# Design review: nanobody against a TetR-like C-terminal domain-containing protein from Streptomyces

Target, TetR-like C-terminal domain-containing protein (the sequence may be one domain of it): MGAVALEGFAELTASLRAAVQEGAAGREAMAALARAYTDFAAGNPALYDAMFSLDNGLPFADEATPAPLREAFQSLLDPLADHTRPDEPGLFVETFWAALHGLVTLTRAGRLPTDRVPDRLTLLVNRFVPR
Starting binder, a 122-residue nanobody: QVQLQESGGGLVQPGGSLRLSCSASGSSIEGYSLGWYRQALGKQRELVANIGPGGRTYYIDSVKGRFTISRDNAKNMVYLQMNSLKPEDTAVYFCNAYLYIFQASPHPSDYWGQGTQVTVSS

Folding the sequences together gives this model.
């Protein structure tokens, strides 16, 4: 189970990096990341659940964040880091990720209608867009 | 566990300089996001500067160009060089070490020092 979760973060990383065109920044990059994230979750429901299961069996030997998880965070941070002012980039990105996860989780639980996903992503991006 | 201790605070005249140091012990700071925060009397603690594990720096607008954050992972040290100090920089300065949420482990991910006073007054 741990190995499956780590593969999930690696696949997420690849999807996020592929979605952001070289030179894209700010709103454009954020919108691309949000869409790629939600598409990944929708296309890989069992894998997504394994990635975020509290009992996913990930080893915490040496007390280090697993590399695939670290790379997934970096794939969100790299295109956004210079465009988060006045916010600190790491905190900005982890908050953005938490928001995406919440939308995905509630949608998959049947708590949010799927036909409104584009509207919710537009709203989210508009609230996170650097001023 | 990471334990942080600040030093280098003091009284300085406007326009002066101070260098704050933060010594970490218990574990390496490598991999941590490291920050300096300040709290003026009667105000909430605010971020001043941050340096990520890869060396990316961040400064709030009021200190940009005057303050420089740096890290020395080999010595387990974080520094804040403060130049062109103003009375509004008067505060207790705190060192912080933080791991972002998706880097979490079963161990604590947020560590603070005790603070060092910086007073800018004539």
């Amino acid at each position: 189970m741990g190995a499956v979760a780590l593969e999930g973060f690696a696949e997420l990383t690849a999807s996020l990096r592929a979605a952001v065109q070289e030179g894209a920044a700010g709103r454009e990059a954020m919108a691309a990341l949000a869409r790629a994230y939600t598409d990944f979750a929708a296309g890989n429901p069992a894998l997504y659940d394994a990635m975020f299961s509290l009992d996913n069996g990930l080893p915490f030997a040496d007390e280090a964040t697993p590399a695939p998880l670290r790379e997934a965070f970096q794939s969100l941070l790299d295109p956004l880091a210079d465009h988060t002012r006045p916010d600190e980039p790491g905190l900005f990105v982890e908050t953005f990720w938490a928001a995406l996860h919440g939308l995905v989780t509630l949608t998959r639980a049947g708590r949010l209608p799927t036909d409104r996903v584009p509207d919710r992503l537009t709203l989210l991006v508009n609230r996170f867009v650097p001023r | 566990q990471v334990q942080l201790q600040e030093s280098g605070g003091g009284l300085v005249q406007p326009g002066g300089s101070l260098r704050l140091s933060c010594s970490a012990s218990g574990s390496s700071i490598e991999g941590y996001s490291l920050g300096w925060y300040r709290q003026a009397l009667g105000k909430q603690r605010e971020l001043v500067a941050n340096i990520g594990p890869g060396g990316r720096t961040y400064y709030i607008d009021s200190v940009k160009g005057r303050f420089t954050i740096s890290r020395d992972n080999a010595k387990n040290m974080v520094y804040l060089q403060m130049n062109s100090l103003k009375p509004e920089d008067t505060a207790v300065y705190f060192c912080n070490a933080y791991l972002y949420i998706f880097q979490a482990s079963p161990h604590p991910s947020d560590y603070w020092g005790q603070g060092t006073q910086v007073t800018v007054s004539s």

Proteins of the TetR family are typically transcriptional regulators. The site considered here is mostly helical. Its nonpolar part includes target residues F9, L12, F52, L69, A72, F73, L76 and W97. Around this lie charged and polar target residues: Q74, D78, R85, E88 and E94. Binder residues are numbered sequentially along the chain. The structures and the direction of every binding change were computed, and no measurement has confirmed them; whether any of these designs binds is unknown. The starting design could not be placed reliably on the target, so no contacts are assigned to its residues.

1. The first mutant carried R56K in CDR2 and F102Y in CDR3. R56K kept the positive charge on a different side chain, while F102Y added a hydroxyl to an aromatic ring. What the old residues touched was unknown. The predicted outcome of the pair was a loss of binding to the target, and the working design stayed as it was. The mutant had no reliable pose either, so the contacts do not explain the result or divide it between the two substitutions.

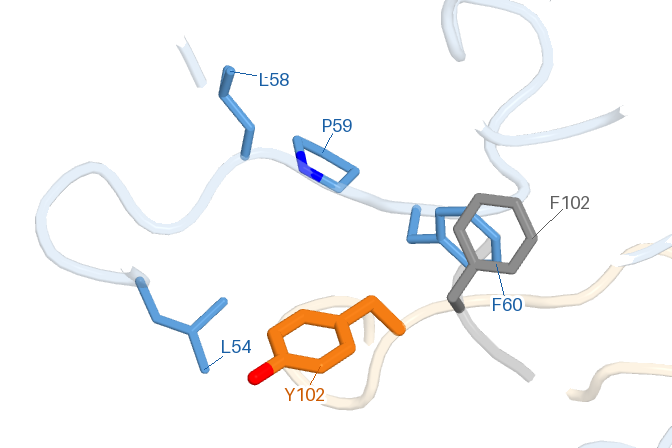
Close-up of F102Y, with the old side chain in gray, the new one in orange and target residues L54, L58, P59 and F60 in blue. Each close-up shows one of several predicted models, with close polar atoms joined by dashes; some don't hold up in repeat predictions, and the text doesn't count them.

2. The next mutant tested R56F alone, replacing a long, positively charged side chain in CDR2 with an aromatic one. The arginine's contacts were again unassigned. Consider it a substitution that was predicted to worsen binding; it was not kept. Losing the positive charge may have mattered on a target surface with several acidic residues, but without a dependable pose this is only an inference.

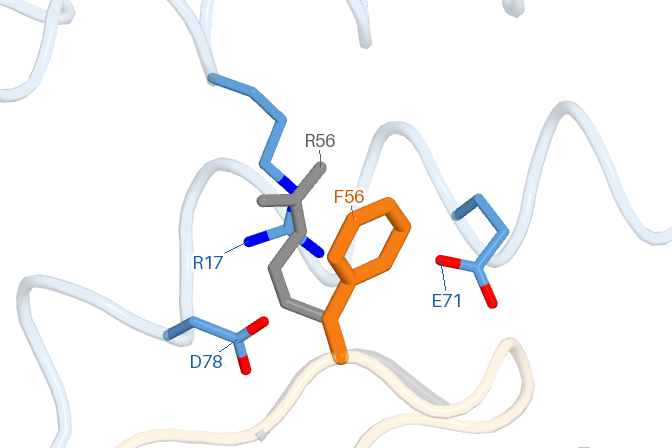
Close-up of R56F with target residues R17, E71 and D78.

3. Two neighbors in CDR3 changed together: Y100W, which enlarged an aromatic side chain and removed its hydroxyl, and I101N, which exchanged a nonpolar side chain for a polar one. Neither old residue had an assigned contact. What was modeled in this case appeared to impair binding to the target, and the working design was retained. The new residues could not be placed confidently, so the cause remains open.

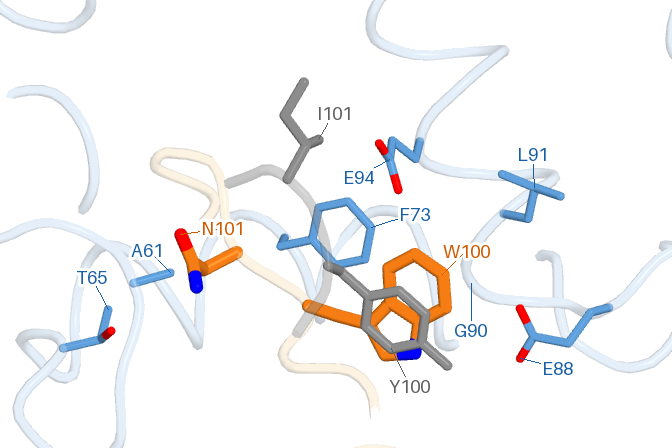
Close-up of Y100W and I101N with target residues A61, T65, F73, E88, G90, L91 and E94.

4. S105D put a negative charge on a small polar position late in CDR3, where the serine had no assigned contact. Predicted outcome for S105D: loss of affinity. The substitution was dropped. Repulsion from acidic residues on the target could have contributed, though no trustworthy pose showed the aspartate near one.

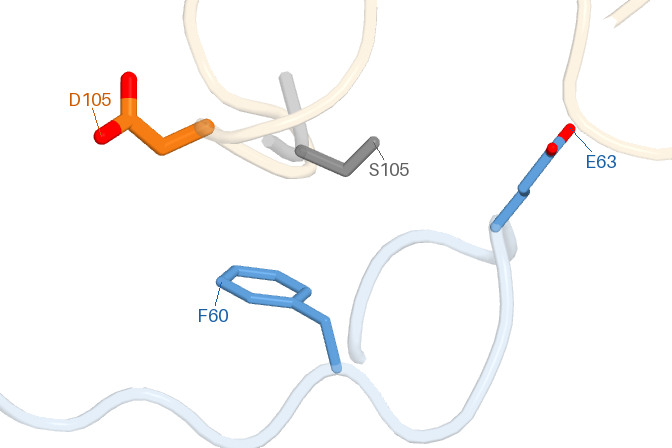
Close-up of S105D with target residues F60 and E63.

5. This mutant combined Y98R and F102V, both in CDR3. The first traded an aromatic ring for a positive charge; the second kept a nonpolar side chain but made it smaller. The old contacts were unknown. The predicted outcome of the pair was a loss of binding, and neither substitution was carried forward. With no firm pose after the change, the loss cannot be assigned to either one.

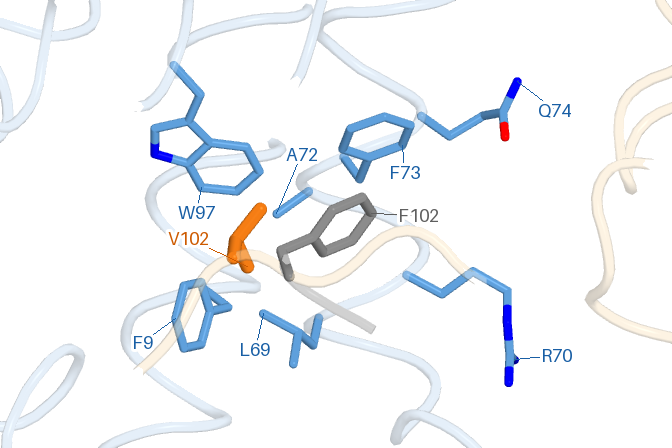
Close-up of F102V with target residues F9, L69, R70, A72, F73, Q74 and W97.

6. Y98F was a narrow test: it kept the ring in CDR3 and removed only the hydroxyl. The tyrosine's partners were not yet defined. Consider Y98F a substitution that was expected to worsen binding; the working design kept its tyrosine. The lost hydroxyl is the natural suspect, since it was the only group removed, but the model gave no secure contacts to show what it had been doing.

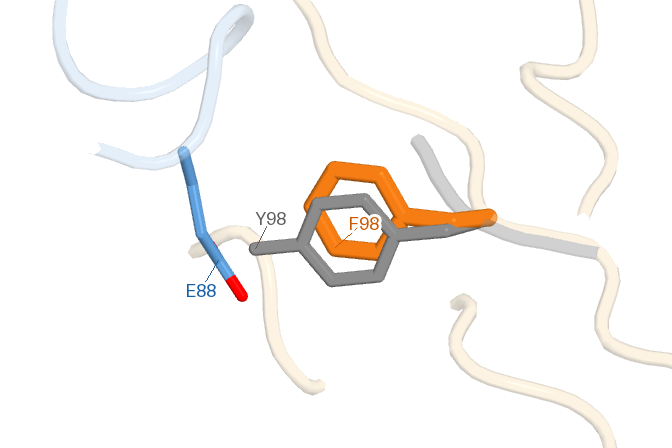
Close-up of Y98F with target residue E88.

7. Y100E replaced a CDR3 tyrosine with a shorter, negatively charged side chain. The tyrosine's contacts were unassigned. What was modeled here was a change that appeared to impair binding, and Y100 stayed. Loss of the aromatic ring, the added negative charge or both may have been responsible; the mutant's placement was too uncertain to decide.

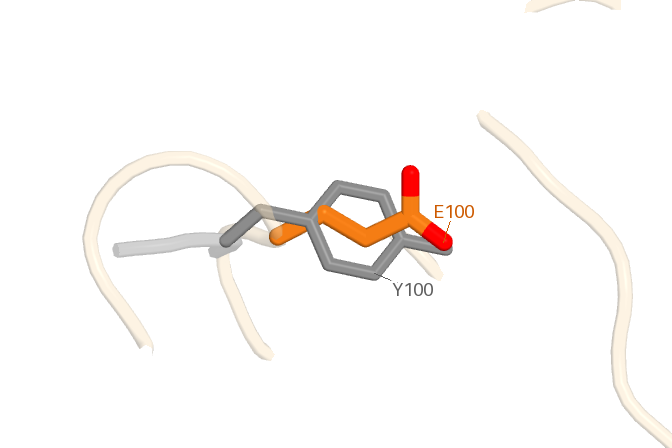
Close-up of Y100E, with no target residue close enough to be drawn.

8. I101A and Q103G were made together in CDR3. Both removed bulk, and glycine also left position 103 without a side chain. The isoleucine and glutamine had no assigned contacts. Predicted outcome for the pair: gain of affinity. Both substitutions entered the working design. A101 now packed against target L69 and R70, while G103 made only marginal contact with F52 and L69. Less bulk may have let this part of the loop sit closer, but the pair does not show which substitution mattered.

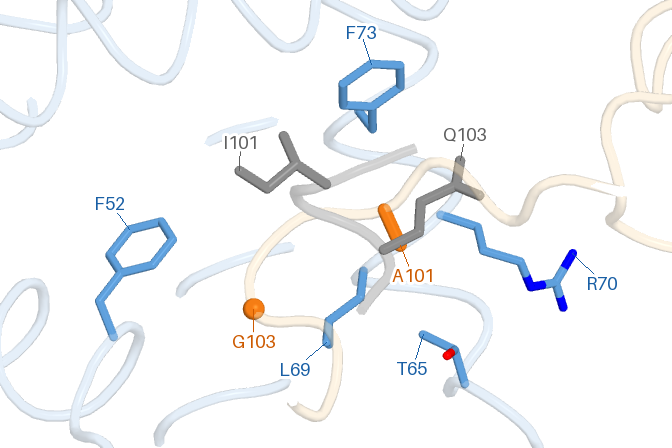
Close-up of I101A and Q103G with target residues F52, T65, L69, R70 and F73.

9. F102A cut a large aromatic side chain down to a methyl group. In the working design, F102 packed against target F9, L12, F52, A72, F73, L76 and W97, and its backbone hydrogen-bonded to the backbone of L69. The predicted outcome of F102A was a large loss of binding, so F102 was retained. The mutant no longer had a reliable pose. Alanine was probably too small to replace the phenylalanine's nonpolar contacts.

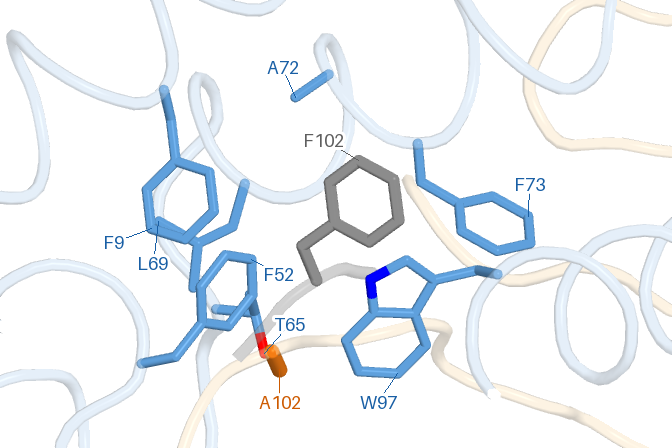
Close-up of F102A with target residues F9, F52, T65, L69, A72, F73 and W97.

10. P53H and Y58E were paired in CDR2. P53 only grazed target Q74. Y58 packed against R85, E88 and P89, and its side chain hydrogen-bonded to the backbone of P86. Consider this a pair that was predicted to worsen binding greatly; neither was kept. The interface could no longer be placed with confidence. Losing the tyrosine's ring and bringing a negative charge toward E88 offer a plausible reason, but P53H was never separated from Y58E.

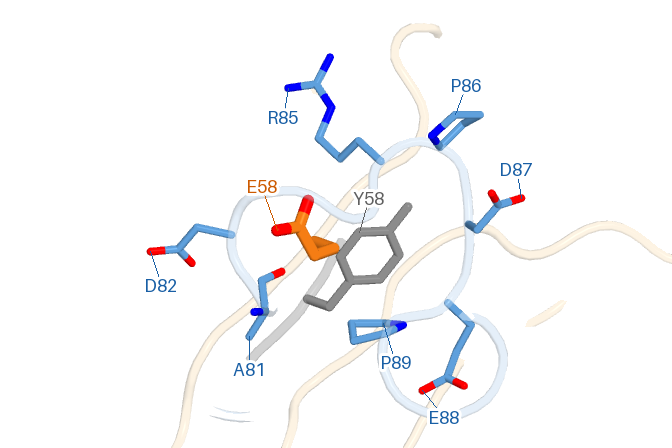
Close-up of Y58E with target residues A81, D82, R85, P86, D87, E88 and P89.

11. F102L replaced the aromatic ring with a smaller, branched nonpolar side chain. The phenylalanine still had the contacts described for F102A. What was modeled appeared to enhance binding to the target, and F102L joined the working design. L102 kept its packing against F9, A72, F73, L76 and W97 and the backbone hydrogen bond with L69, but lost contact with L12 and F52. Elsewhere, P106 gained packing against F60, and H107 against E63. Leucine may have offered enough nonpolar surface with less bulk.

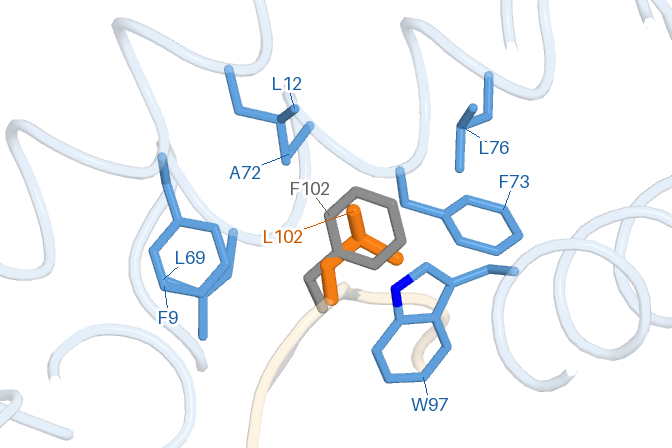
Close-up of F102L with target residues F9, L12, L69, A72, F73, L76 and W97.

12. G54D gave a CDR2 glycine a short, negatively charged side chain. G54 had no steady contact with the target. Predicted outcome for G54D: gain of affinity. The substitution was carried forward. D54 hydrogen-bonded to target Q74, although it also sat near the like-charged D78. Q1 lost a backbone hydrogen bond to E63, and L99 lost packing against R70. The new polar contact may have outweighed these costs.

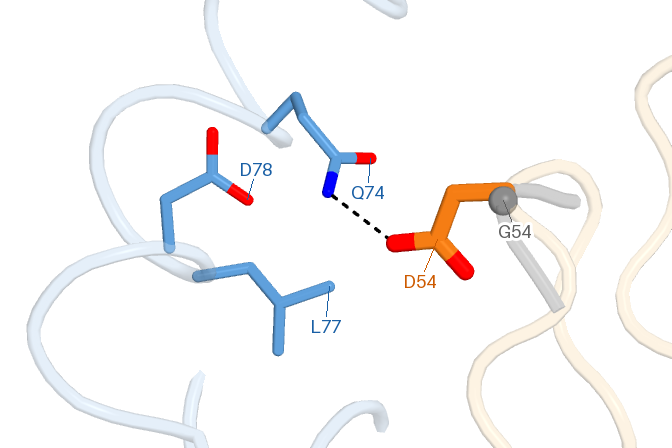
Close-up of G54D with target residues Q74, L77 and D78.

13. Y98K exchanged the CDR3 tyrosine for a flexible, positively charged side chain. Y98 hydrogen-bonded to target E94 and packed against it. The predicted outcome of Y98K was a large loss of binding, and the tyrosine stayed. K98 did form a salt bridge with E94, so opposite charge alone apparently did not make up for the lost aromatic side chain.

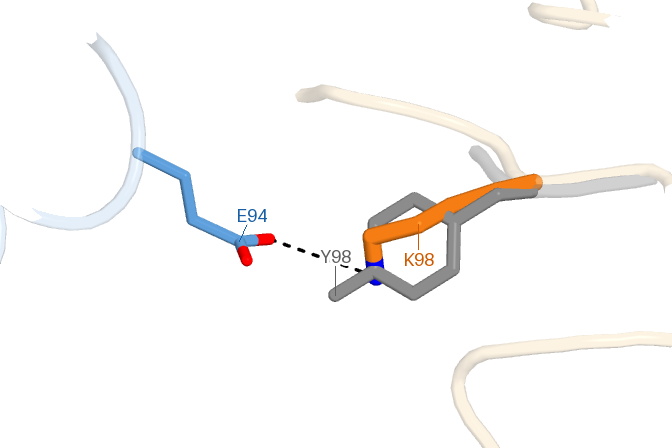
Close-up of Y98K with target residue E94.

14. S28T added a methyl group to a small polar residue in CDR1. S28 had no steady target contact. Consider S28T a substitution that was predicted to leave binding about the same; it was not adopted. T28 made no steady contact either, which fits a position away from the modeled interface.

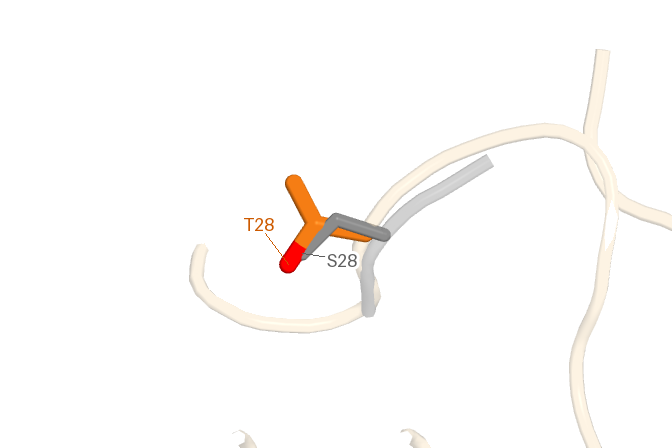
Close-up of S28T, with no target residue close enough to be drawn.

15. G103S introduced a small polar side chain into CDR3. G103 made only slight contact with target F52, L69 and W97. What was modeled appeared to impair binding severely, and glycine was kept. The reliable pose was lost. There may have been little room for any side chain here, even a small one.

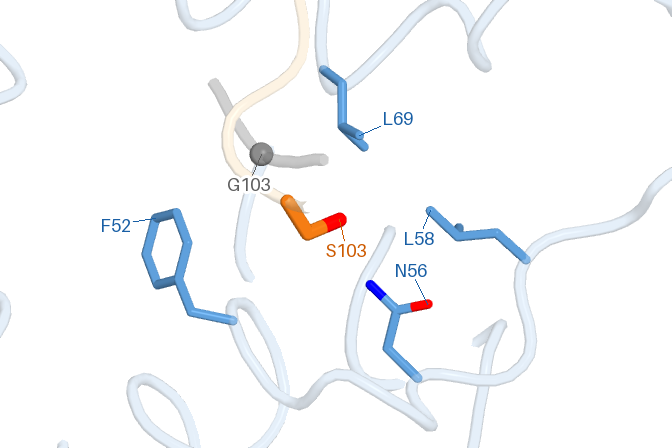
Close-up of G103S with target residues F52, N56, L58 and L69.

16. Y32D in CDR1 was combined with G103R in CDR3. Y32 had no steady target contact, while G103 still lay lightly against F52, L69 and W97. Predicted outcome for the pair: large loss of affinity. Neither was retained, and the mutant had no dependable pose. A bulky, charged arginine beside nonpolar target residues is a likely problem, but Y32D was not tested alone.

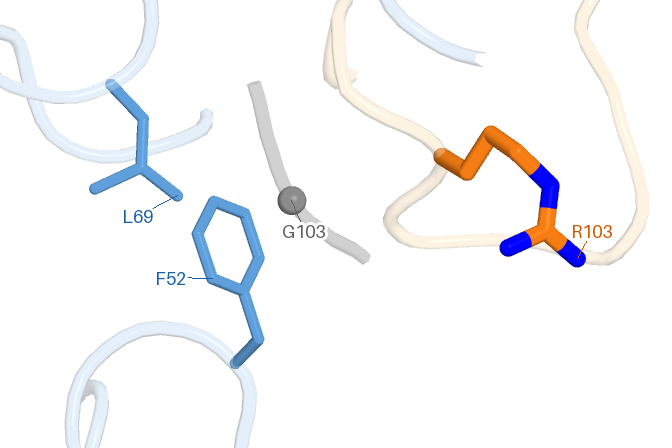
Close-up of G103R with target residues F52 and L69.

17. S105R placed a long, positively charged side chain late in CDR3, where S105 only brushed target T65. The predicted outcome of S105R was no real change in binding, and the working design kept its serine. R105 formed a salt bridge with E94, but P106 lost its packing against F60. The gain and the loss may have offset each other.

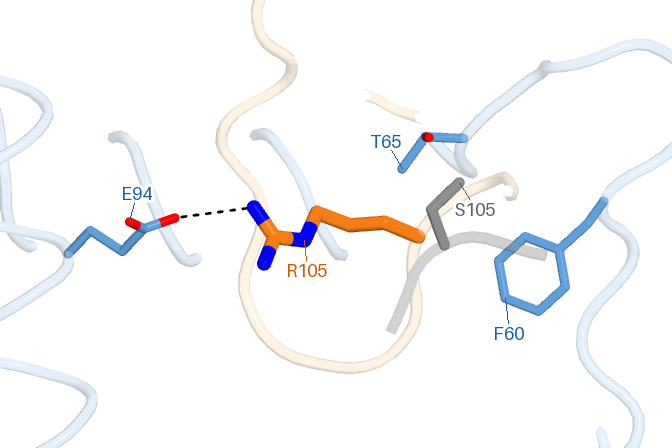
Close-up of S105R with target residues F60, T65 and E94.

The overall best was therefore the working design carrying G54D, I101A, F102L and Q103G, predicted to bind far better than the starting design, with moderate confidence in its interface: QVQLQESGGGLVQPGGSLRLSCSASGSSIEGYSLGWYRQALGKQRELVANIGPDGRTYYIDSVKGRFTISRDNAKNMVYLQMNSLKPEDTAVYFCNAYLYALGASPHPSDYWGQGTQVTVSS

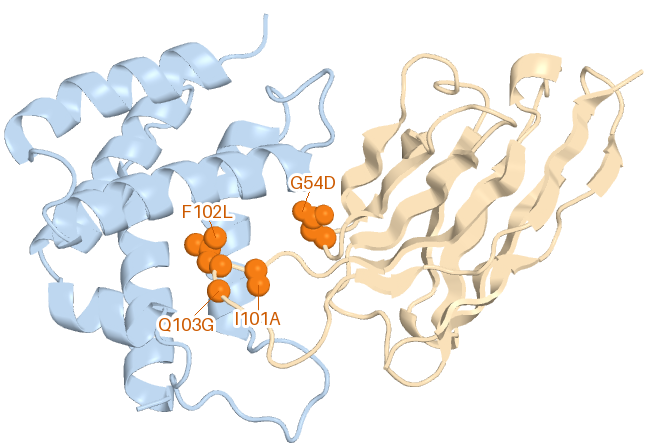
The whole final complex, with the target in pale blue, the binder in pale orange and the side chains that differ from the start as orange spheres.

The predictions favor a binder that fills the target's nonpolar surface with CDR3 and holds its polar rim with CDR2. Position 102 needs a nonpolar side chain of middling size: leucine did better than phenylalanine, and alanine did far worse. Position 103 favors glycine, since serine alone brought a large predicted loss. A101 packs against L69 and R70, but its benefit was never separated from that of G103.

Tyrosine is favored at 98, where it meets E94; phenylalanine and lysine each did worse. It also suits position 100, where it packs against F73, G90, L91 and E94 and hydrogen-bonds to E88 and the backbone of L91. Glutamate did worse there, while tryptophan was tried only alongside I101N. Y58 grips the stretch from P86 to P89, though its one replacement came with P53H.

At the rim, R56 pairs with D78, and phenylalanine did worse in its place. D54 reaches Q74, and the framework residue D61 pairs with R85. New negative charge calls for caution near D78, E88 and E94, yet D54 shows that it can be tolerated where it gains a polar partner. Above all, the predictions advise against shrinking residue 102 to alanine, adding a side chain at 103, or trading Y98 for a simple positive charge.